A small protein that is to grip an exposed helix has to cover greasy side chains while accommodating the charged and polar ones beside them. The site here, on a DDE Tnp4 domain-containing protein from Cucujiformia, posed that problem: a helical stretch bearing arginines, aliphatic residues and aromatic rings, with strands and loops alongside.

The target sequence: MGMHESTACRVIARVSRILAGLYKNFVKLPQPEEIVHIQTEFYQIAKFPRVIGAVDGTHMKIQSPGGDDAEVFRNRKGWFSINTQIICDANLNLLDVVARWPGSTHDNTIFNNCVVRRKFEQGNFPNCILLGMSLFF

The starting design, a 94-residue minibinder: SRAEEDKLVAQMLLNFLNGNEKFAKEQGLPESPLLIANRENAIRRAREVINAPEGEVAKRFAELIKAMFPFMAEAVAEHGLPMADFMASLLRSL

Predicted starting complex, target first:
Amino acid sequence: MGMHESTACRVIARVSRILAGLYKNFVKLPQPEEIVHIQTEFYQIAKFPRVIGAVDGTHMKIQSPGGDDAEVFRNRKGWFSINTQIICDANLNLLDVVARWPGSTHDNTIFNNCVVRRKFEQGNFPNCILLGMSLFF
Amino acid sequence: SRAEEDKLVAQMLLNFLNGNEKFAKEQGLPESPLLIANRENAIRRAREVINAPEGEVAKRFAELIKAMFPFMAEAVAEHGLPMADFMASLLRSL
Repeated sequence: MGMHESTACRVIARVSRILAGLYKNFVKLPQPEEIVHIQTEFYQIAKFPRVIGAVDGTHMKIQSPGGDDAEVFRNRKGWFSINTQIICDANLNLLDVVARWPGSTHDNTIFNNCVVRRKFEQGNFPNCILLGMSLFF
Repeated sequence: SRAEEDKLVAQMLLNFLNGNEKFAKEQGLPESPLLIANRENAIRRAREVINAPEGEVAKRFAELIKAMFPFMAEAVAEHGLPMADFMASLLRSL
């Protein structure tokens, strides 16, 4: 019988959705009414107009996941990681986090496949710029 | 039953809250009195779900979810990237 396994799967899925949903309430791109304020804060600090966020990457160390694909998680420095993209405002408050890519993944691959890039390409943030990784919109 | 699933979810949320406390200590993160109070309140609400009579589980579960919001707000605001690291590590392990 797989009933106890399906119960565990449902419970894990519920916990994951609850935690991710809670986190996303406090780590999100600015609403339209917030944009001018965020741009002003960036200009005061960095003198770059129209900026709403700075993109950066960091490697979060993990133990080897094992299995046939474990080496995908090894980064260029030789240890196992998740390559994590973050976006912060001028006060270093988090606006977005992408933490699902293996450590061997190049930073530009992460950005090219992230939801934030798609929102910018769709025109959701007119006259807005993201700094970092040689990408501007 | 749904009440039994809610108790299992509450137990995992309690583990998350206790894990966050341990993580903050291990990382040497400063914690304001408000963050500590919000975490302890969420912990208390989780235990109240786990110990609830079946007819009270749903109500107490709703109170637990509400209590998680102030905790998450302060943890994200005060710990920023370390909190992101904790969340990513936890969700990957689930």

All structures and outcomes here came from computation, and no affinity was measured. Each step mutated the baseline, the best binder so far, and its mutations were carried forward only if the prediction improved.

The first step, R92V, replaced an arginine in binder helix 4 that rested against target Ile82. The binder was expected to bind far less tightly. Val92 reached target Ile62 as well as Ile82, but binder Leu13 lost target Ile18 and binder Leu94 lost target Ser16, suggesting that a local gain had disturbed the wider fit.

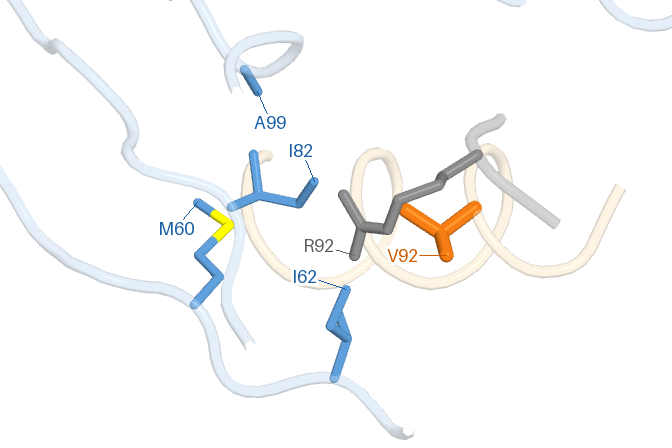
R92V near target Met60, Ile62 and Ile82, with the old side chain gray, the new one orange and target residues blue. Here and below, any dashes link polar atoms that lie close in one sampled model; the text follows the consensus of the predictions, so the two can differ.

L13F changed a helix 1 leucine that lay against target Ile18 and Leu19. Its predicted affinity trailed the baseline's by a wide margin. No reliable bound arrangement emerged, perhaps because a rigid ring could not fit where leucine had.

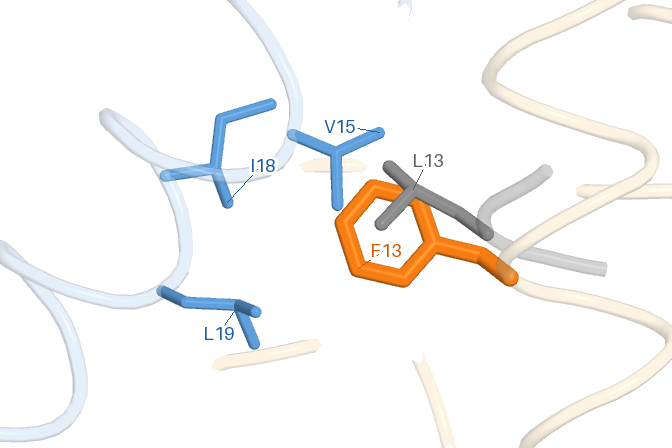
L13F beside target Val15, Ile18 and Leu19.

F16Y added a hydroxyl to the helix 1 ring touching target Leu19. This pushed predicted binding sharply downward. The binder's placement became uncertain, possibly reflecting the cost of burying a polar group against leucine.

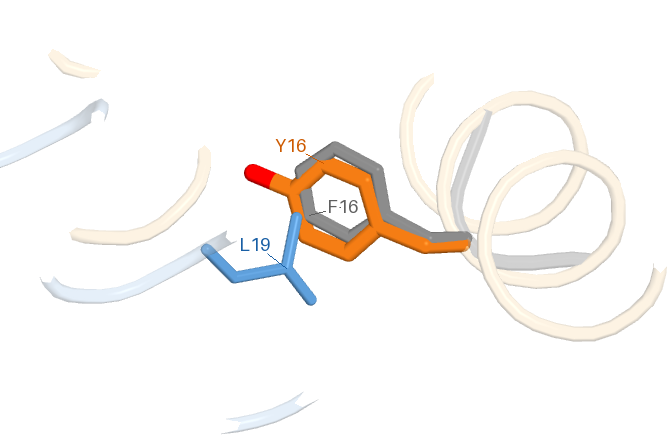
F16Y laid onto the earlier pose, beside target Leu19.

L91V shortened a helix 4 residue that met target Ser16. What happened to computed binding was that it went down. Val91 had no consistent partner, binder Arg92 left target Ile82, and binder Leu94 left target Ser16. Leucine's reach probably helped seat this end of the binder.

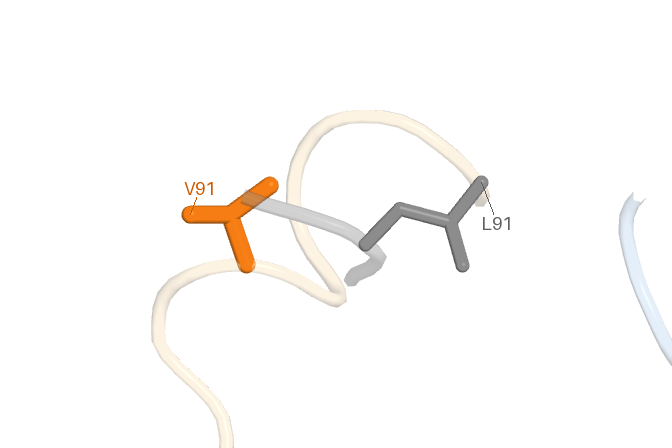
L91V, with the old binder laid onto the new pose.

F16M+A73S+L91A altered helices 1, 3 and 4, at contacts with target Leu19, Phe26 and Ser16 respectively. The trio was expected to weaken the complex greatly, and it gave no dependable structure. Lost hydrophobic surface was a plausible cause, though no one mutation could be blamed.

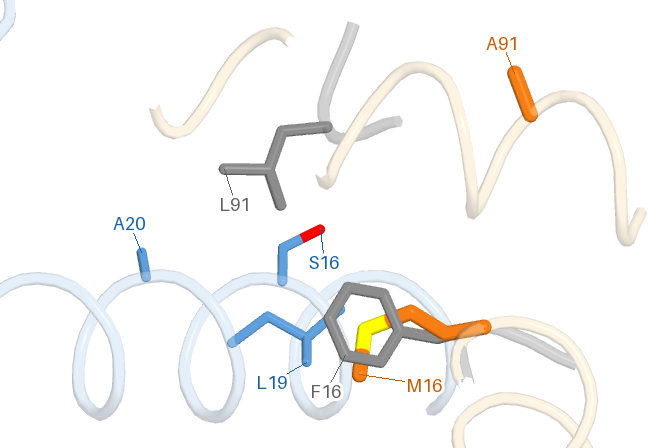
L91A and F16M laid onto the earlier pose, near target Ser16, Leu19 and Ala20.

In D6Q+M68L+L94V, the original binder residues were Asp6, salt-bridged to target Arg14, Met68 on target Leu22, and Leu94 on target Ser16. When modelled, the set appeared to impair binding severely. Its contacts could not be assigned, but neutral glutamine could not have preserved the charge pair.

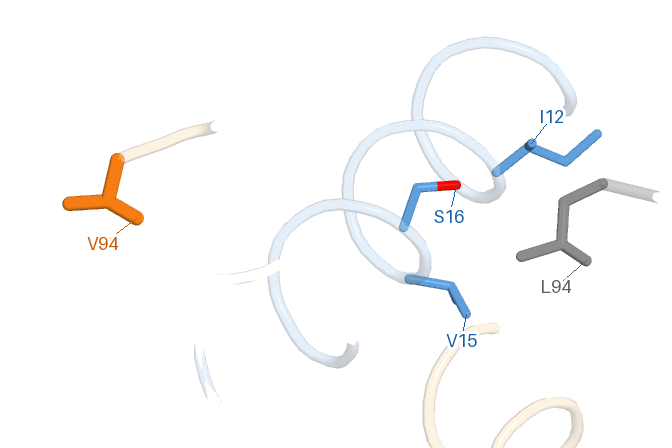
L94V laid onto the earlier pose, near target Ile12, Val15 and Ser16.

A73L+V76Q+G80D changed helix 3 and the following loop. Binder Ala73 had touched target Phe26, Val76 had nestled among target Tyr23, Phe26 and Val27, and Gly80 had grazed target Leu94. The variant was expected to bind much less tightly. It found no convincing position, possibly because it brought bulk and polarity into a snug aromatic patch.

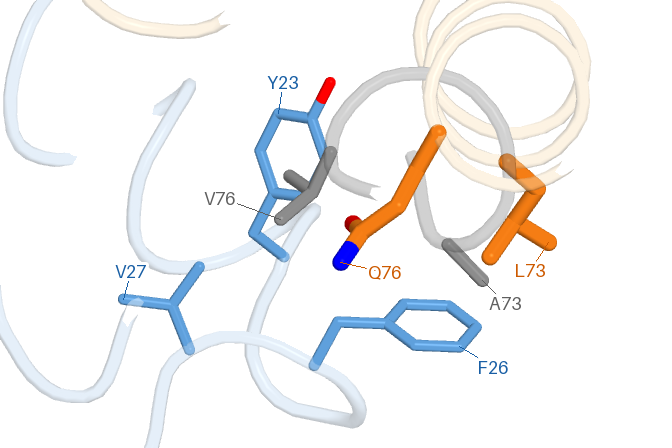
V76Q and A73L beside target Tyr23, Phe26 and Val27.

F16I+F61D+M72I replaced binder Phe16, on target Leu19, and two helix 3 residues: Phe61, which skimmed target Arg14 and Ile18, and Met72, which spanned target Leu22, Tyr23 and Phe26. Computed affinity fell far short of the baseline's. The geometry was unresolved, though trading two rings and a flexible chain for shorter shapes may have spoiled the packing.

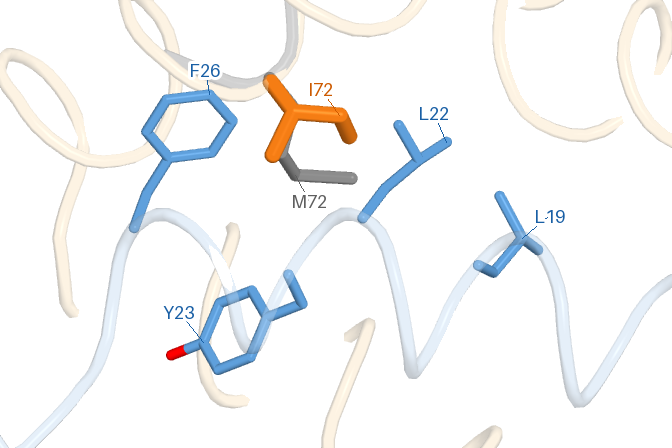
M72I laid onto the earlier pose, among target Leu22, Tyr23 and Phe26.

L8I+V9I+V76Y involved binder Leu8 on target Val11, Val9 on target Val11, Arg14 and Val15, and Val76 in the target's aromatic patch. Together they drove modelled binding steeply downward. No trustworthy complex resulted, and crowding at binder positions 9 and 76 was one possible reason.

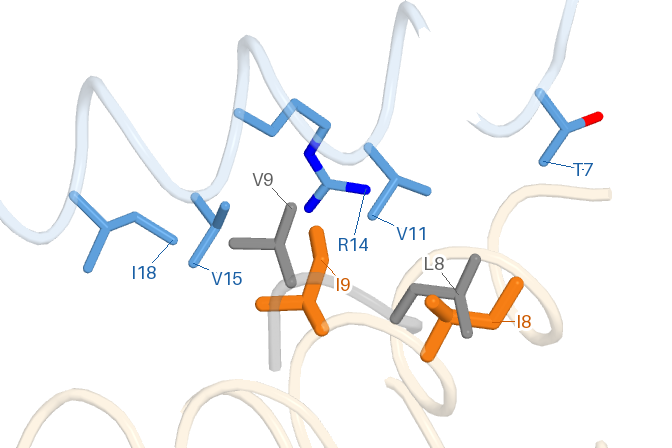
V9I and L8I near target Val11, Arg14 and Val15.

L8Y+F61E+M83I changed the leucine on target Val11 and two marginal contacts, binder Phe61 near target Arg14 and Ile18, and binder Met83 near target Tyr23. Predicted binding went down a long way. With no clear placement, contacts could not explain the loss.

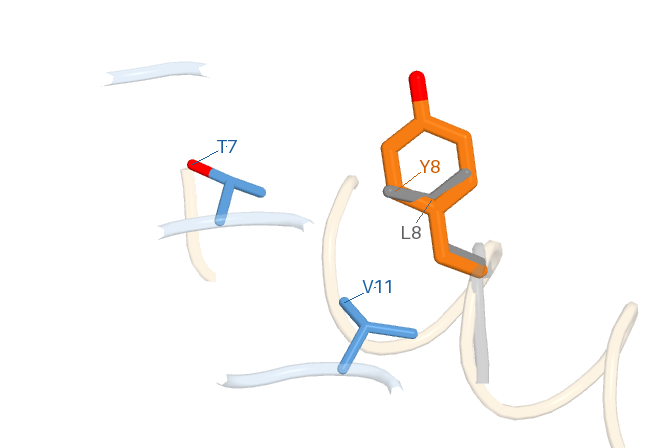
L8Y laid onto the earlier pose, beside target Thr7 and Val11.

Next came E5D+M72Y+A84V. Binder Glu5 had paired with target Arg10 and Arg14 while touching Val11, Met72 had filled the aromatic patch, and Ala84 had faced target Val97. This step was expected to weaken the complex substantially. Its structure was uncertain, but the shorter acid may have reached the arginines poorly, and the larger residues may have clashed.

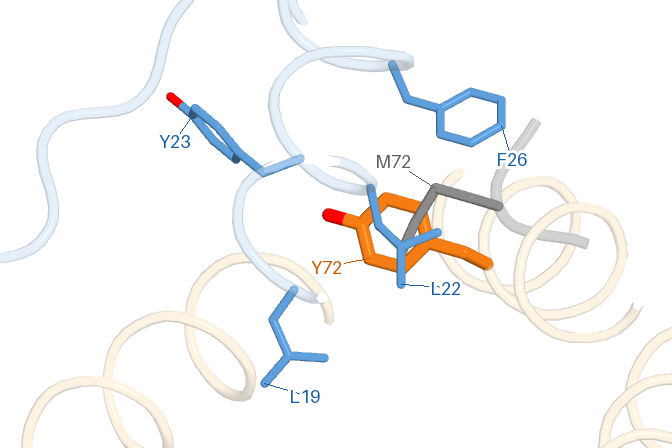
M72Y among target Leu22, Tyr23 and Phe26.

R2Q+L8F+L94E removed a positive charge near target Arg14 and changed the leucines on target Val11 and Ser16. In the model it appeared to harm binding badly, leaving no settled arrangement. Any relief of repulsion was apparently outweighed, perhaps by the new ring or the acid at the binder's tail.

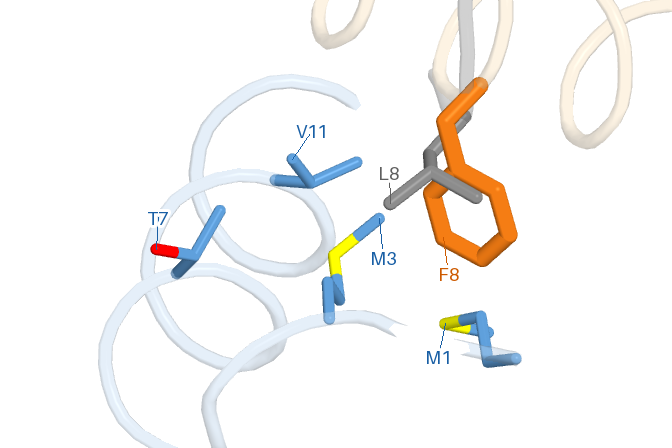
L8F near target Met3, Thr7 and Val11.

M72E changed only the methionine lying across target Leu22, Tyr23 and Phe26. The binder was expected to hold on far less tightly. It could not be placed reliably, probably because this nonpolar patch offered a carboxylate little in exchange for its lost water.

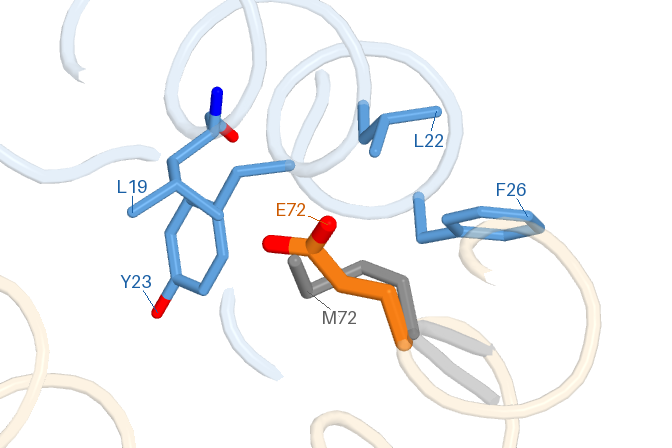
M72E among target Leu22, Tyr23 and Phe26.

V9E+F16W+F69Y replaced binder Val9 on target Val11, Arg14 and Val15, Phe16 on target Leu19, and Phe69 on target Leu22 and Phe26. The predicted affinity lagged far behind the baseline's. New contacts were unclear, but each mutation added size and polarity where the fit was probably already close.

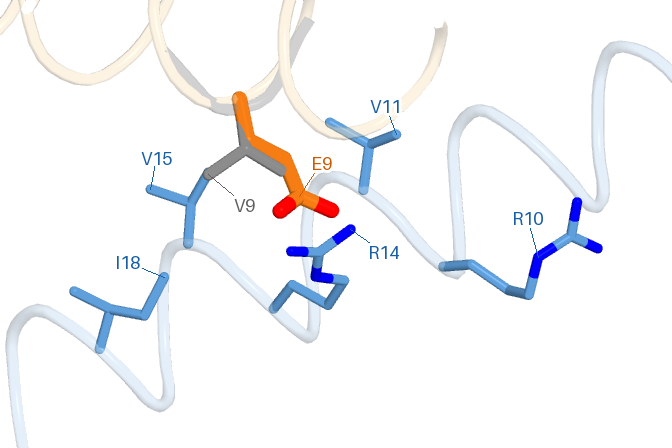
V9E laid onto the earlier pose, near target Val11, Arg14 and Val15.

F61L+D85E+L90I changed binder Phe61, at the fringe of target Arg14 and Ile18, and two helix 4 residues: Asp85, against target Met60, and Leu90, just brushing target Leu19. This pushed predicted binding strongly upward, and the variant replaced the starting design as the baseline. Leu61 grazed only target Arg14, Glu85 and Ile90 kept their predecessors' partners, and binder Phe69 gained target Asn25. These modest differences did not explain so large a gain. The helices may have settled together better, but no single mutation could be credited.

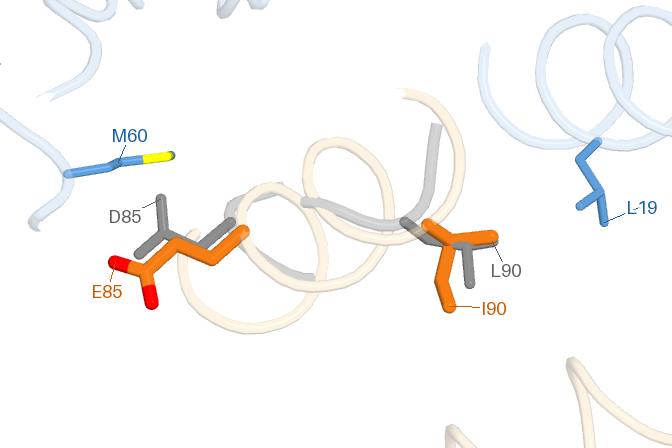
D85E and L90I with target Leu19 and Met60.

E85F exchanged the newly installed glutamate, which leaned on target Met60, for an aromatic ring. Computed binding went up, and the mutation was kept. Phe85 covered target Thr58 as well as Met60, and binder Ala88 also met Met60. A nonpolar ring probably suited this strand better than an acid, since methionine packs well against aromatics and threonine offers a methyl group.

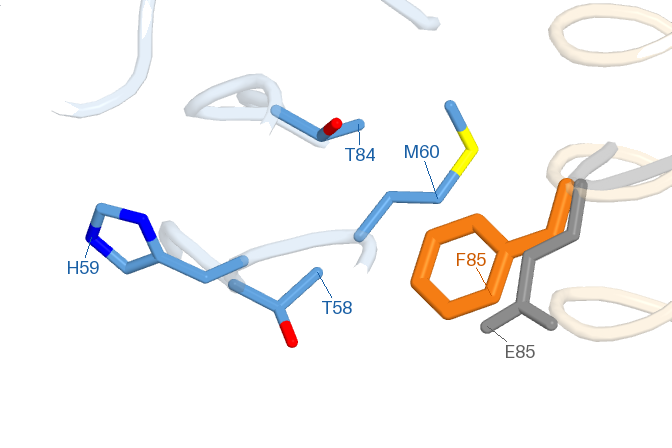
E85F beside target Thr58, His59, Met60 and Thr84.

The best design overall therefore carried F61L+D85F+L90I relative to the start. It was predicted to bind far better, with a confidently modelled interface.

Its sequence: SRAEEDKLVAQMLLNFLNGNEKFAKEQGLPESPLLIANRENAIRRAREVINAPEGEVAKRLAELIKAMFPFMAEAVAEHGLPMAFFMASILRSL

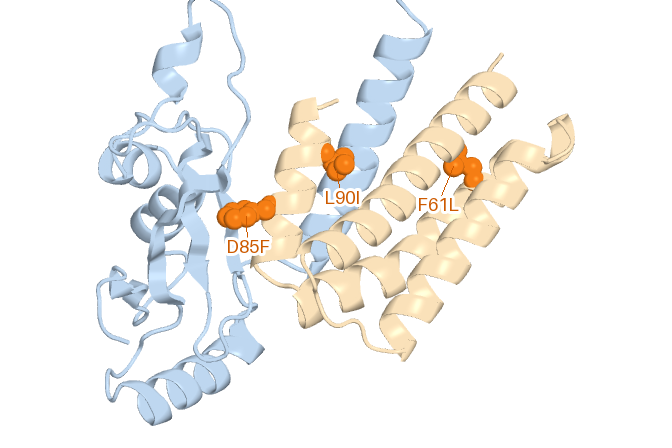
The whole final complex, with the target pale blue, the binder pale orange and side chains that differ from the start as orange spheres.

The predictions favored a closely fitted hydrophobic face with acids at one end. In binder helix 1, Glu5 and Asp6 supplied salt bridges to the target's Arg10 and Arg14 pair, while Leu8, Val9, Met12, Leu13 and Phe16 followed the target helix from Val11 to Leu19. In helix 3, Ile65, Met68, Phe69, Met72, Ala73 and Val76 covered the stretch from target Ile18 to Val27.

Single mutations gave the clearest preferences on the binder: leucine over phenylalanine at 13, phenylalanine over tyrosine at 16, methionine over glutamate at 72, and the longer Leu91 and Arg92 over valine. Preferences drawn from combined mutations were less certain. Overall, the predictions favored avoiding extra bulk or polarity on the central face, keeping the reach of helix 4's side chains, and placing an aromatic ring at binder position 85 against target Thr58 and Met60.